Q: The target is a response regulator from Rhodocytophaga aerolata.

Target sequence: MKNVTTILIVDDDEASSYLIKDTLQELAITDKVKTVYNGKQALDYLEATLGTTQADESEQGTTLILLDLNMPVMNGFEFLDEFTANYESILNKVSICILTSSVSSKDISRAGRYSIAGFITKPLTVDNLLPILEKER

Starting nanobody sequence: QVKLEESGGGLVQAGRSLRLSCAASEHTGDSYLLGWFRQAPGKERESVAVIEGINGSTSYADSVKGRFTISRDNAKKTLYLQMNSLKPEDTAVYYCAAIPLRVPNSESWGQGTQVTVSS

Here is the predicted structure of the unmutated complex.
Amino acid sequence: MKNVTTILIVDDDEASSYLIKDTLQELAITDKVKTVYNGKQALDYLEATLGTTQADESEQGTTLILLDLNMPVMNGFEFLDEFTANYESILNKVSICILTSSVSSKDISRAGRYSIAGFITKPLTVDNLLPILEKER
Amino acid sequence: QVKLEESGGGLVQAGRSLRLSCAASEHTGDSYLLGWFRQAPGKERESVAVIEGINGSTSYADSVKGRFTISRDNAKKTLYLQMNSLKPEDTAVYYCAAIPLRVPNSESWGQGTQVTVSS
């Protein structure tokens, strides 16, 4: 299993992102933490960092995406649709963990249409994230 | 695809308790999102309680917090919903669901069990 070497926070809420970063700092699993504020910025980041990287350039670490569902411009499900349809060449370099404020039946059922590493109800904590990180190893 | 069967529903007076069970045909392991959902007549299905298999984290709808408890027994392949202090507005068909993480389009739902809470 590849180790998580990069964490991409996709969340438009500054307070939420701050709490997420605080949890990640406590875990100290990587110093490569990036925050973007919507799905479009996430796609741009992934294309720029993984779309042109040759397979032997990196130690082939996994990018774990902590994906909020409710965001402007491109929400979390719109990101999942675009990413899974058009970014096949990098799908195996990325794991996606959904972070959500609610447990709506519609969101849970829709999330089942994708390959996701986790489905976490906010707040993110060491206890709810660590097992997901360990599964990625 | 896992098969799910709910049991434990019935007619109960307000203020009483019920325990729902959901038997799975195979182990769900730690790679599933498991939950209880309900649908009252004329309303959309809503989530009631969810447990993530890998970390054991639980989440509840606001309307049931403090009254309902989701739990599971992996050895028995069974998901439970303990429903205390039942109210007439809890009347619904209750479904369990198992949504495998990492395997798209493979969610499973039970057929549902009726819970009716009378005044």

A: Every structure and binding outcome here is a computed prediction, not a measurement.

Q: Numbering each chain sequentially, does proline in place of the binder's Ser59, in CDR2, make predicted binding less effective?

A: No, far more effective in the model, and this candidate becomes the current lead. Serine hydrogen-bonds to target Thr121, whereas proline rests against both Thr121 and Val103. Binder Glu52 shifts its hydrogen bonding from the target's Phe119 backbone to Thr121, so the gain may combine nonpolar packing with a better polar pairing.

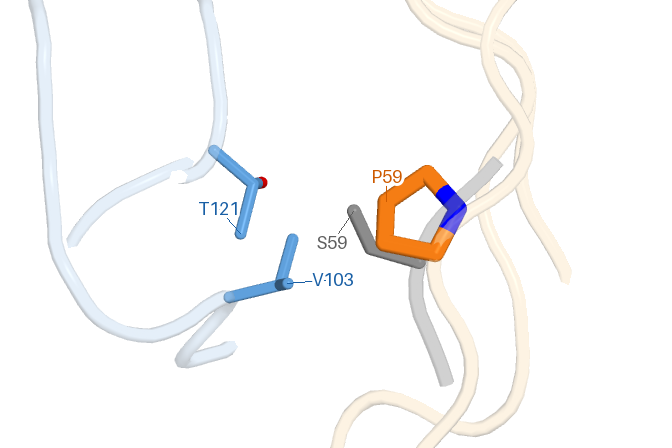
Proline (orange) in place of Ser59 (gray), with target Val103 and Thr121 (blue). Dashes in these pictures mark polar contacts in a single prediction; the text follows the consensus of the predictions, so the two can differ.

Q: Is predicted binding worse or better with phenylalanine in place of both Ile99 and Leu101 in CDR3?

A: Far worse. Position 99 still meets target Ile108, and Phe101 adds target Ala111, Gly112 and Phe119 to leucine's contact with Ile116. However, binder Ile54 loses target Pro131, Ile132 and Lys135, suggesting that the rings fit at the expense of this CDR2 loop.

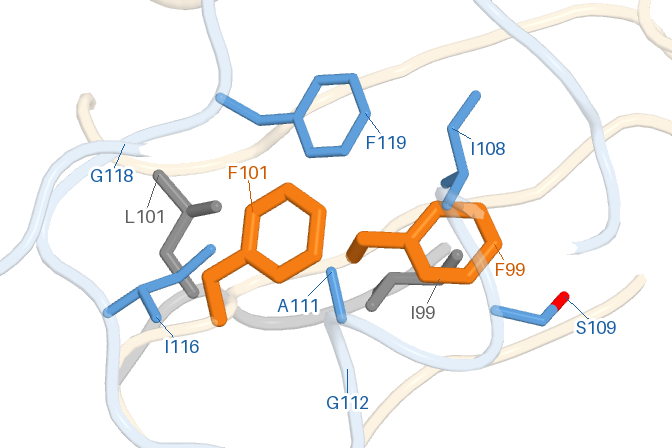
Phenylalanines in place of Ile99 and Leu101, with target Ile108, Ile116 and Phe119.

Q: What do glutamate in place of Leu101 and tyrosine in place of Glu107 do to predicted affinity?

A: They lower it sharply, leaving no reliable pose. In the current lead, Leu101 touches target Ile116 and Glu107 hydrogen-bonds to target Ser109. A charge beside nonpolar Ile116 could be costly, though neither replacement is isolated.

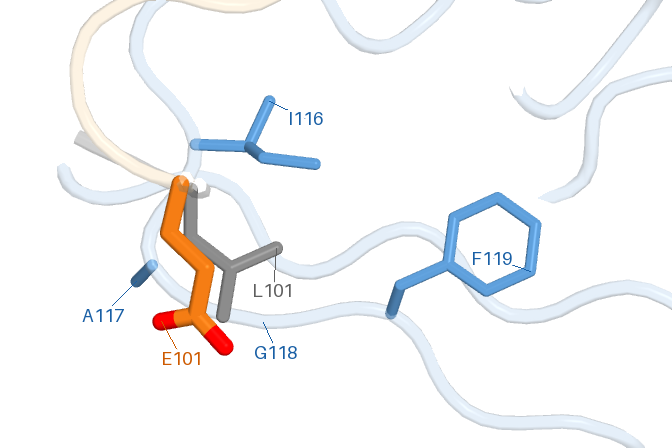
Glutamate in place of Leu101, overlaid on the earlier pose, with target Ile116 and Phe119.

Q: Rate glutamate in place of Ser31, threonine in place of Glu52, serine in place of Asn55 and aspartate in place of Asn105: helps, hurts, or neutral?

A: The set hurts predicted binding badly. Thr52 touches target Phe119 but lacks glutamate's hydrogen bonds to Thr121, and binder Asp30 loses its salt bridge to target Lys135. New hydrogen bonds from binder Ser55 and Ser57 apparently cannot compensate. Contacts at positions 31 and 105 are unchanged.

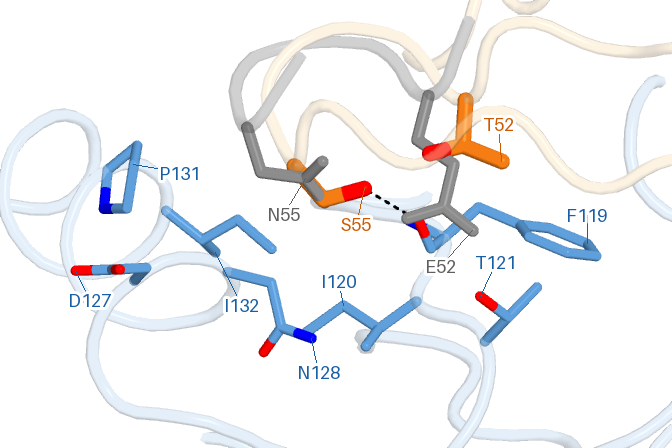
Serine in place of Asn55 and threonine in place of Glu52, with target Phe119, Thr121 and Asn128.

Q: What is your verdict on histidine in place of Glu52, asparagine in place of Arg102 and serine in place of both Pro104 and Glu107: help, hindrance, or neither?

A: A major predicted hindrance, with no trustworthy placement. The candidate removes side chains that bond to target Thr121, Glu136 and Ser109, plus the proline lying along target Arg113 to Ser115. Any of these losses could matter.

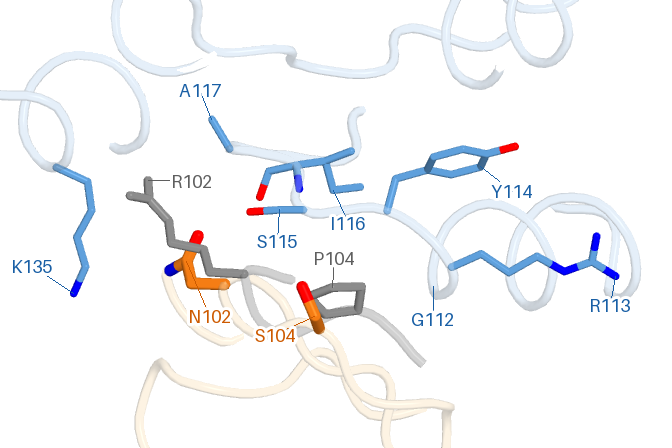
Asparagine in place of Arg102 and serine in place of Pro104, overlaid on the earlier pose, with target Tyr114 and Ser115.

Q: Is a candidate with glutamine in place of Asn55, valine in place of Pro59, arginine in place of Asn105 and leucine in place of Glu107 predicted to strengthen or weaken binding?

A: To weaken it greatly. The old residues meet the target at Asn128, Thr121, Gly112 and Ser109, respectively. The new pose is too uncertain to show which change matters.

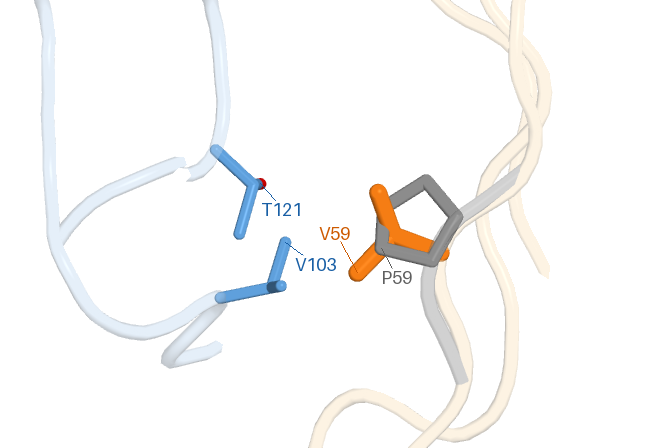
Valine in place of Pro59, overlaid on the earlier pose, with target Val103 and Thr121.

Q: Do asparagine in place of Ser31, aspartate in place of Glu52, tyrosine in place of Ser57 and serine in place of Pro59 make the binder less effective?

A: Yes, predicted binding is far weaker, without a dependable pose. Binder Ser31 and Ser57 only graze the target, so losing proline's packing and shortening the acid that reaches target Thr121 are plausible causes.

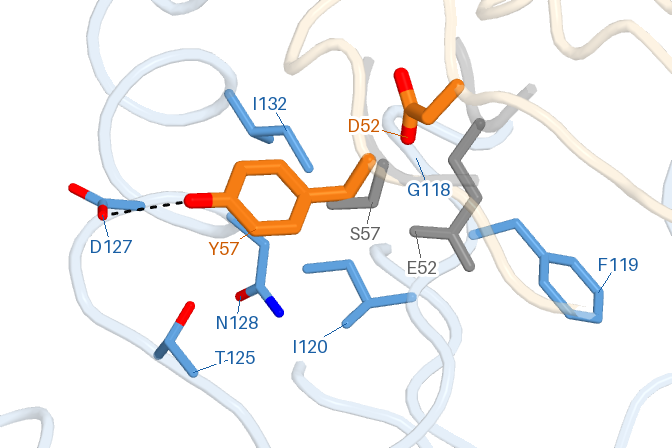
Aspartate in place of Glu52 and tyrosine in place of Ser57, with target Phe119, Ile120 and Asn128.

Q: Is modeled binding worse or better with tyrosine in place of Asp30, histidine in place of Ile99, glutamate in place of Asn105 and serine in place of Glu107?

A: Much worse, and no convincing complex emerges. The acid that pairs with target Lys135 is gone, and target Ile108 is offered a more polar partner, but the individual effects cannot be separated.

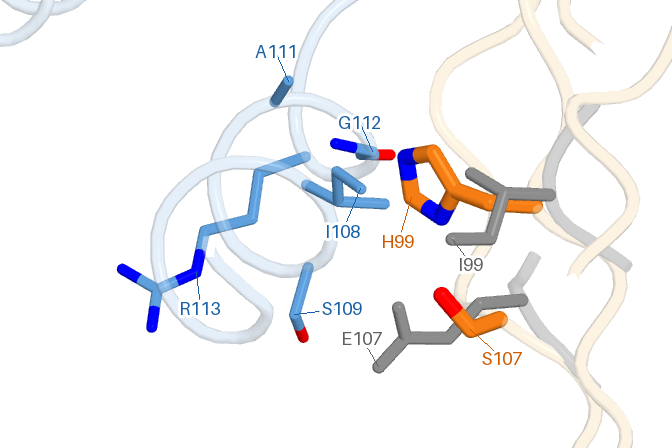
Histidine in place of Ile99 and serine in place of Glu107, overlaid on the earlier pose, with target Ile108 and Ser109.

Q: What does leucine in place of Pro104 do to expected affinity?

A: It lowers it steeply. Proline lies against target Arg113, Tyr114 and Ser115, while leucine keeps only Ser115. Binder Asn105 also loses its backbone hydrogen bond to target Gly112, and gains elsewhere do not offset this. Proline's ring probably holds CDR3 in a shape that matches this stretch.

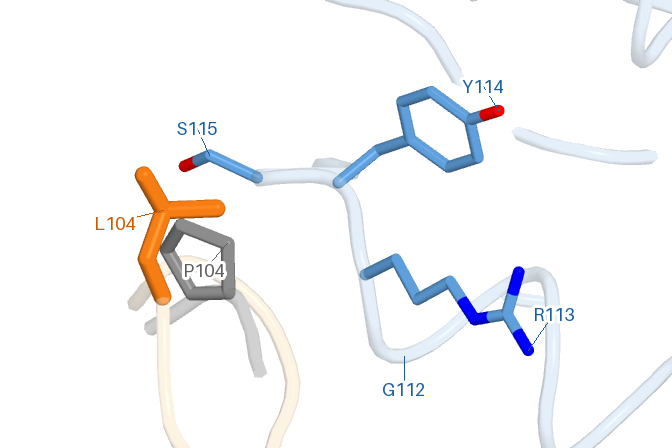
Leucine in place of Pro104, with target Gly112 through Ser115.

Q: Rate threonine in place of both Pro59 and Arg102: helps, hurts, or neutral?

A: It hurts greatly in the prediction. Thr102 keeps the backbone hydrogen bond to target Ser115 but loses Ala117 and the salt bridge to Glu136. Thr59 hydrogen-bonds to target Thr121 while binder Glu52 lets go of it. As with the original serine, a hydroxyl here may compete with Glu52.

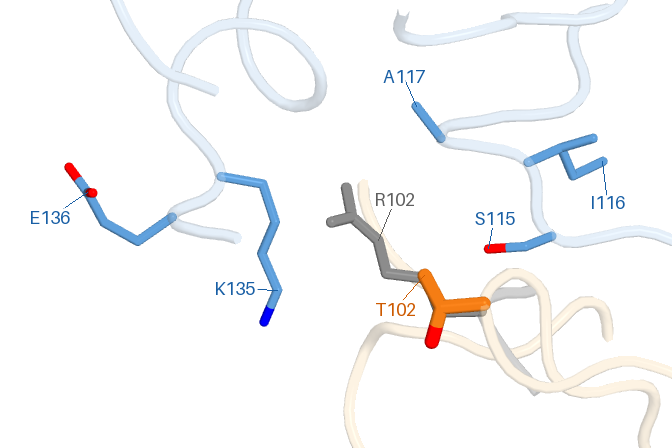
Threonine in place of Arg102, with target Ser115, Ala117 and Glu136.

Q: Are glutamine in place of Ser31, isoleucine in place of Leu33, glycine in place of Glu52 and tyrosine in place of Arg102 a help, a hindrance, or neither?

A: A large predicted hindrance, with the pose unresolved. Glycine cannot reproduce glutamate's bonds to target Thr121, and tyrosine lacks the charge to pair with target Glu136. Reshaping the leucine beside target Phe119 may also contribute.

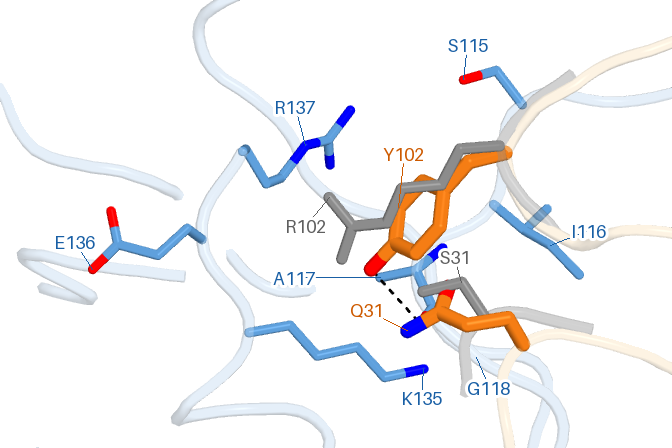
Tyrosine in place of Arg102 and glutamine in place of Ser31, with target Ala117, Lys135 and Glu136.

Q: Are threonine in place of Asp30 and arginine in place of Glu107 predicted to strengthen or weaken binding?

A: To weaken it severely, with no clear docking arrangement. These acids engage target Lys135 and Ser109. Removing them and adding a positive charge may suit a surface bearing Lys135 and Arg113 poorly.

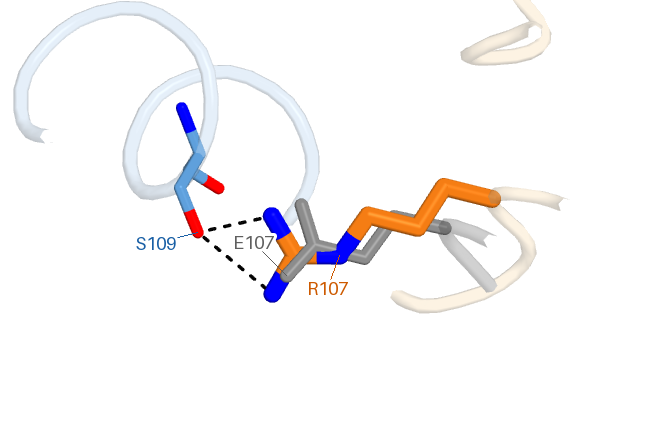
Arginine in place of Glu107, with target Ser109.

Q: Do alanine in place of Ile54, proline in place of Gly56 and phenylalanine in place of both Ile99 and Leu101 make the binder less effective?

A: No, predicted binding improves, making this the current lead. Ala54 keeps only target Pro131, while Pro56 meets target Asp127 and Asn128, where glycine has no steady contact. Phe99 touches target Ile108 and Ser109, and Phe101 lies along Ala117 to Phe119. Binder Asp30 loses its salt bridge. Since the same phenylalanines fare poorly alone, the CDR2 replacements seem to accommodate them.

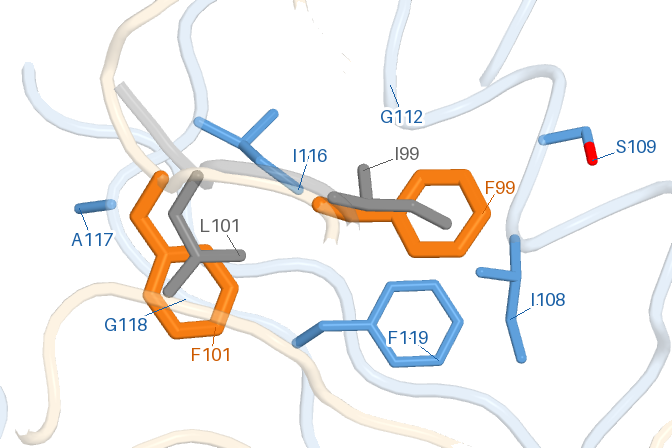
Phenylalanines in place of Ile99 and Leu101, with target Ile108, Ser109, Ala117 and Phe119.

Q: Is computed binding worse or better with valine in place of Glu52, tyrosine in place of Phe99, leucine in place of Phe101 and phenylalanine in place of Arg102?

A: Far worse, and the binder cannot be placed with confidence. Nonpolar residues replace the polar partners of target Thr121 and Glu136, a plausible cost alongside any disturbed aromatic packing.

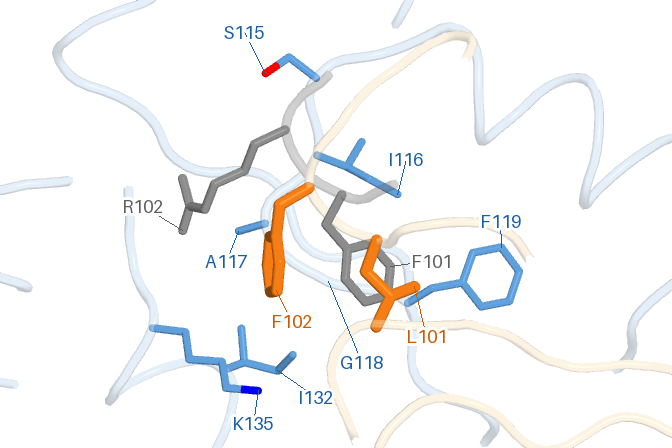
Phenylalanine in place of Arg102 and leucine in place of Phe101, with target Ser115, Ala117 and Phe119.

Q: What do tyrosine in place of Leu33, isoleucine in place of both Glu52 and Phe99, and leucine in place of Phe101 do to predicted affinity?

A: They lower it greatly, leaving the pose in doubt. Isoleucine's side chain cannot hydrogen-bond to target Thr121, and tyrosine might crowd the spot where Leu33 meets target Ile108 and Phe119.

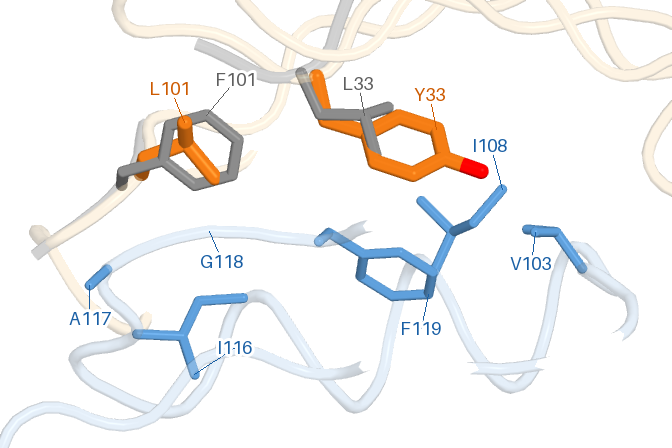
Leucine in place of Phe101 and tyrosine in place of Leu33, with target Ile108 and Phe119.

Q: Rate asparagine in place of Ser57 and alanine in place of Pro100: helps, hurts, or neutral?

A: The pair helps predicted binding and joins the current lead. Neither position steadily touches the target before or after, so the effect looks indirect. Binder Phe99 trades target Ser109 for Ala111, Gly112 and Ile116, perhaps because removing the neighboring proline lets its ring settle differently.

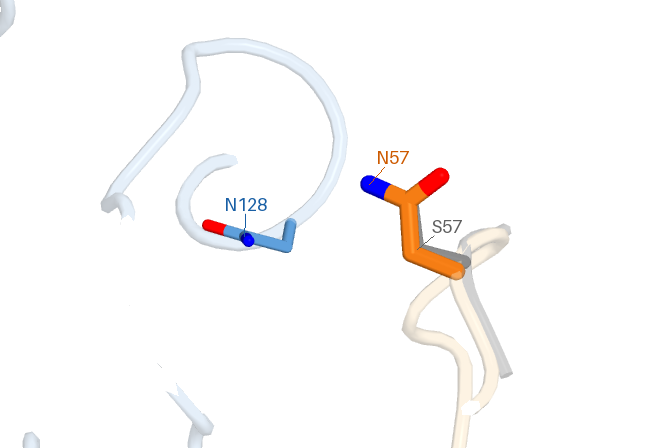
Asparagine in place of Ser57, with target Asn128.

Q: What is your verdict on glutamate in place of Pro56 and tyrosine in place of Arg102: help, hindrance, or neither?

A: A strong predicted hindrance, so the current lead stays. Glu56 loses proline's contacts with target Asp127 and Asn128, possibly repelled by the aspartate. Tyr102 keeps the backbone hydrogen bonds and reaches target Arg137, but forfeits the salt bridge to Glu136.

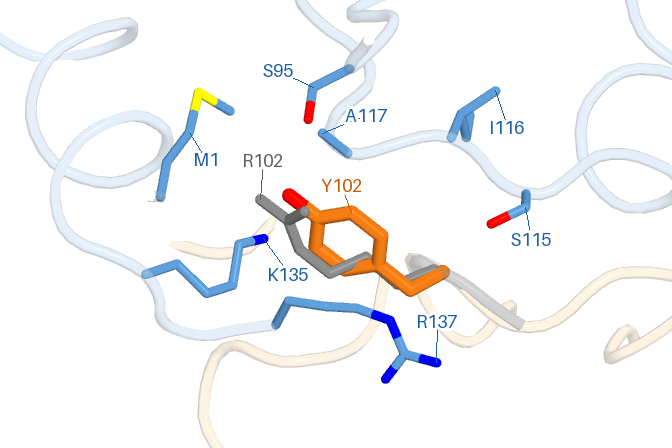
Tyrosine in place of Arg102, with target Ser115, Ala117 and Arg137.

Q: Which design comes out best overall?

A: The one carrying Ala54, Pro56, Asn57, Pro59, Phe99, Ala100 and Phe101, predicted to bind far better than the start.

Its sequence: QVKLEESGGGLVQAGRSLRLSCAASEHTGDSYLLGWFRQAPGKERESVAVIEGANPNTPYADSVKGRFTISRDNAKKTLYLQMNSLKPEDTAVYYCAAFAFRVPNSESWGQGTQVTVSS

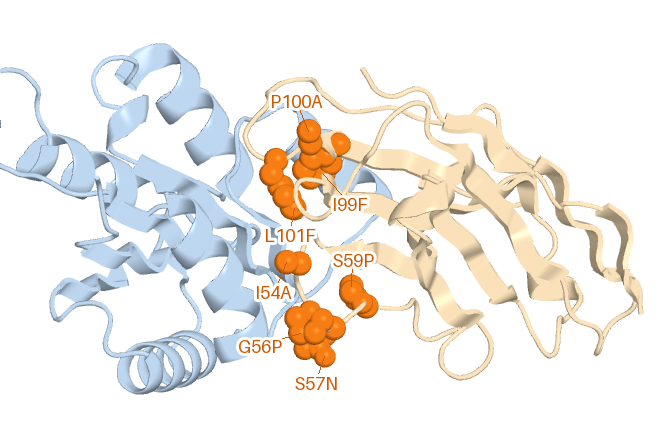
The final complex, with the target pale blue, the binder pale orange and side chains that differ from the start as orange spheres.

Q: What does this target want from a binder?

A: The predictions favor nonpolar cover for target Ile108 and the stretch from Ile116 to Phe119, supplied by binder Leu33, Phe37, Phe99 and Phe101. The CDR3 rings pay off only in designs that also have small Ala54 and rigid Pro56.

Around that patch, they favor glutamate at binder position 52 for target Thr121, arginine at 102 for target Glu136 and glutamate at 107 for target Ser109, although none is varied alone. The clearest evidence supports prolines at binder positions 59 and 104, while alanine is preferred at 100 when paired with Asn57.

The predictions discourage stripping away those charged partners, putting a hydroxyl at 59, or placing polar side chains at 99 and 101. They also favor judging bulky CDR3 replacements together with the CDR2 loop that accompanies them.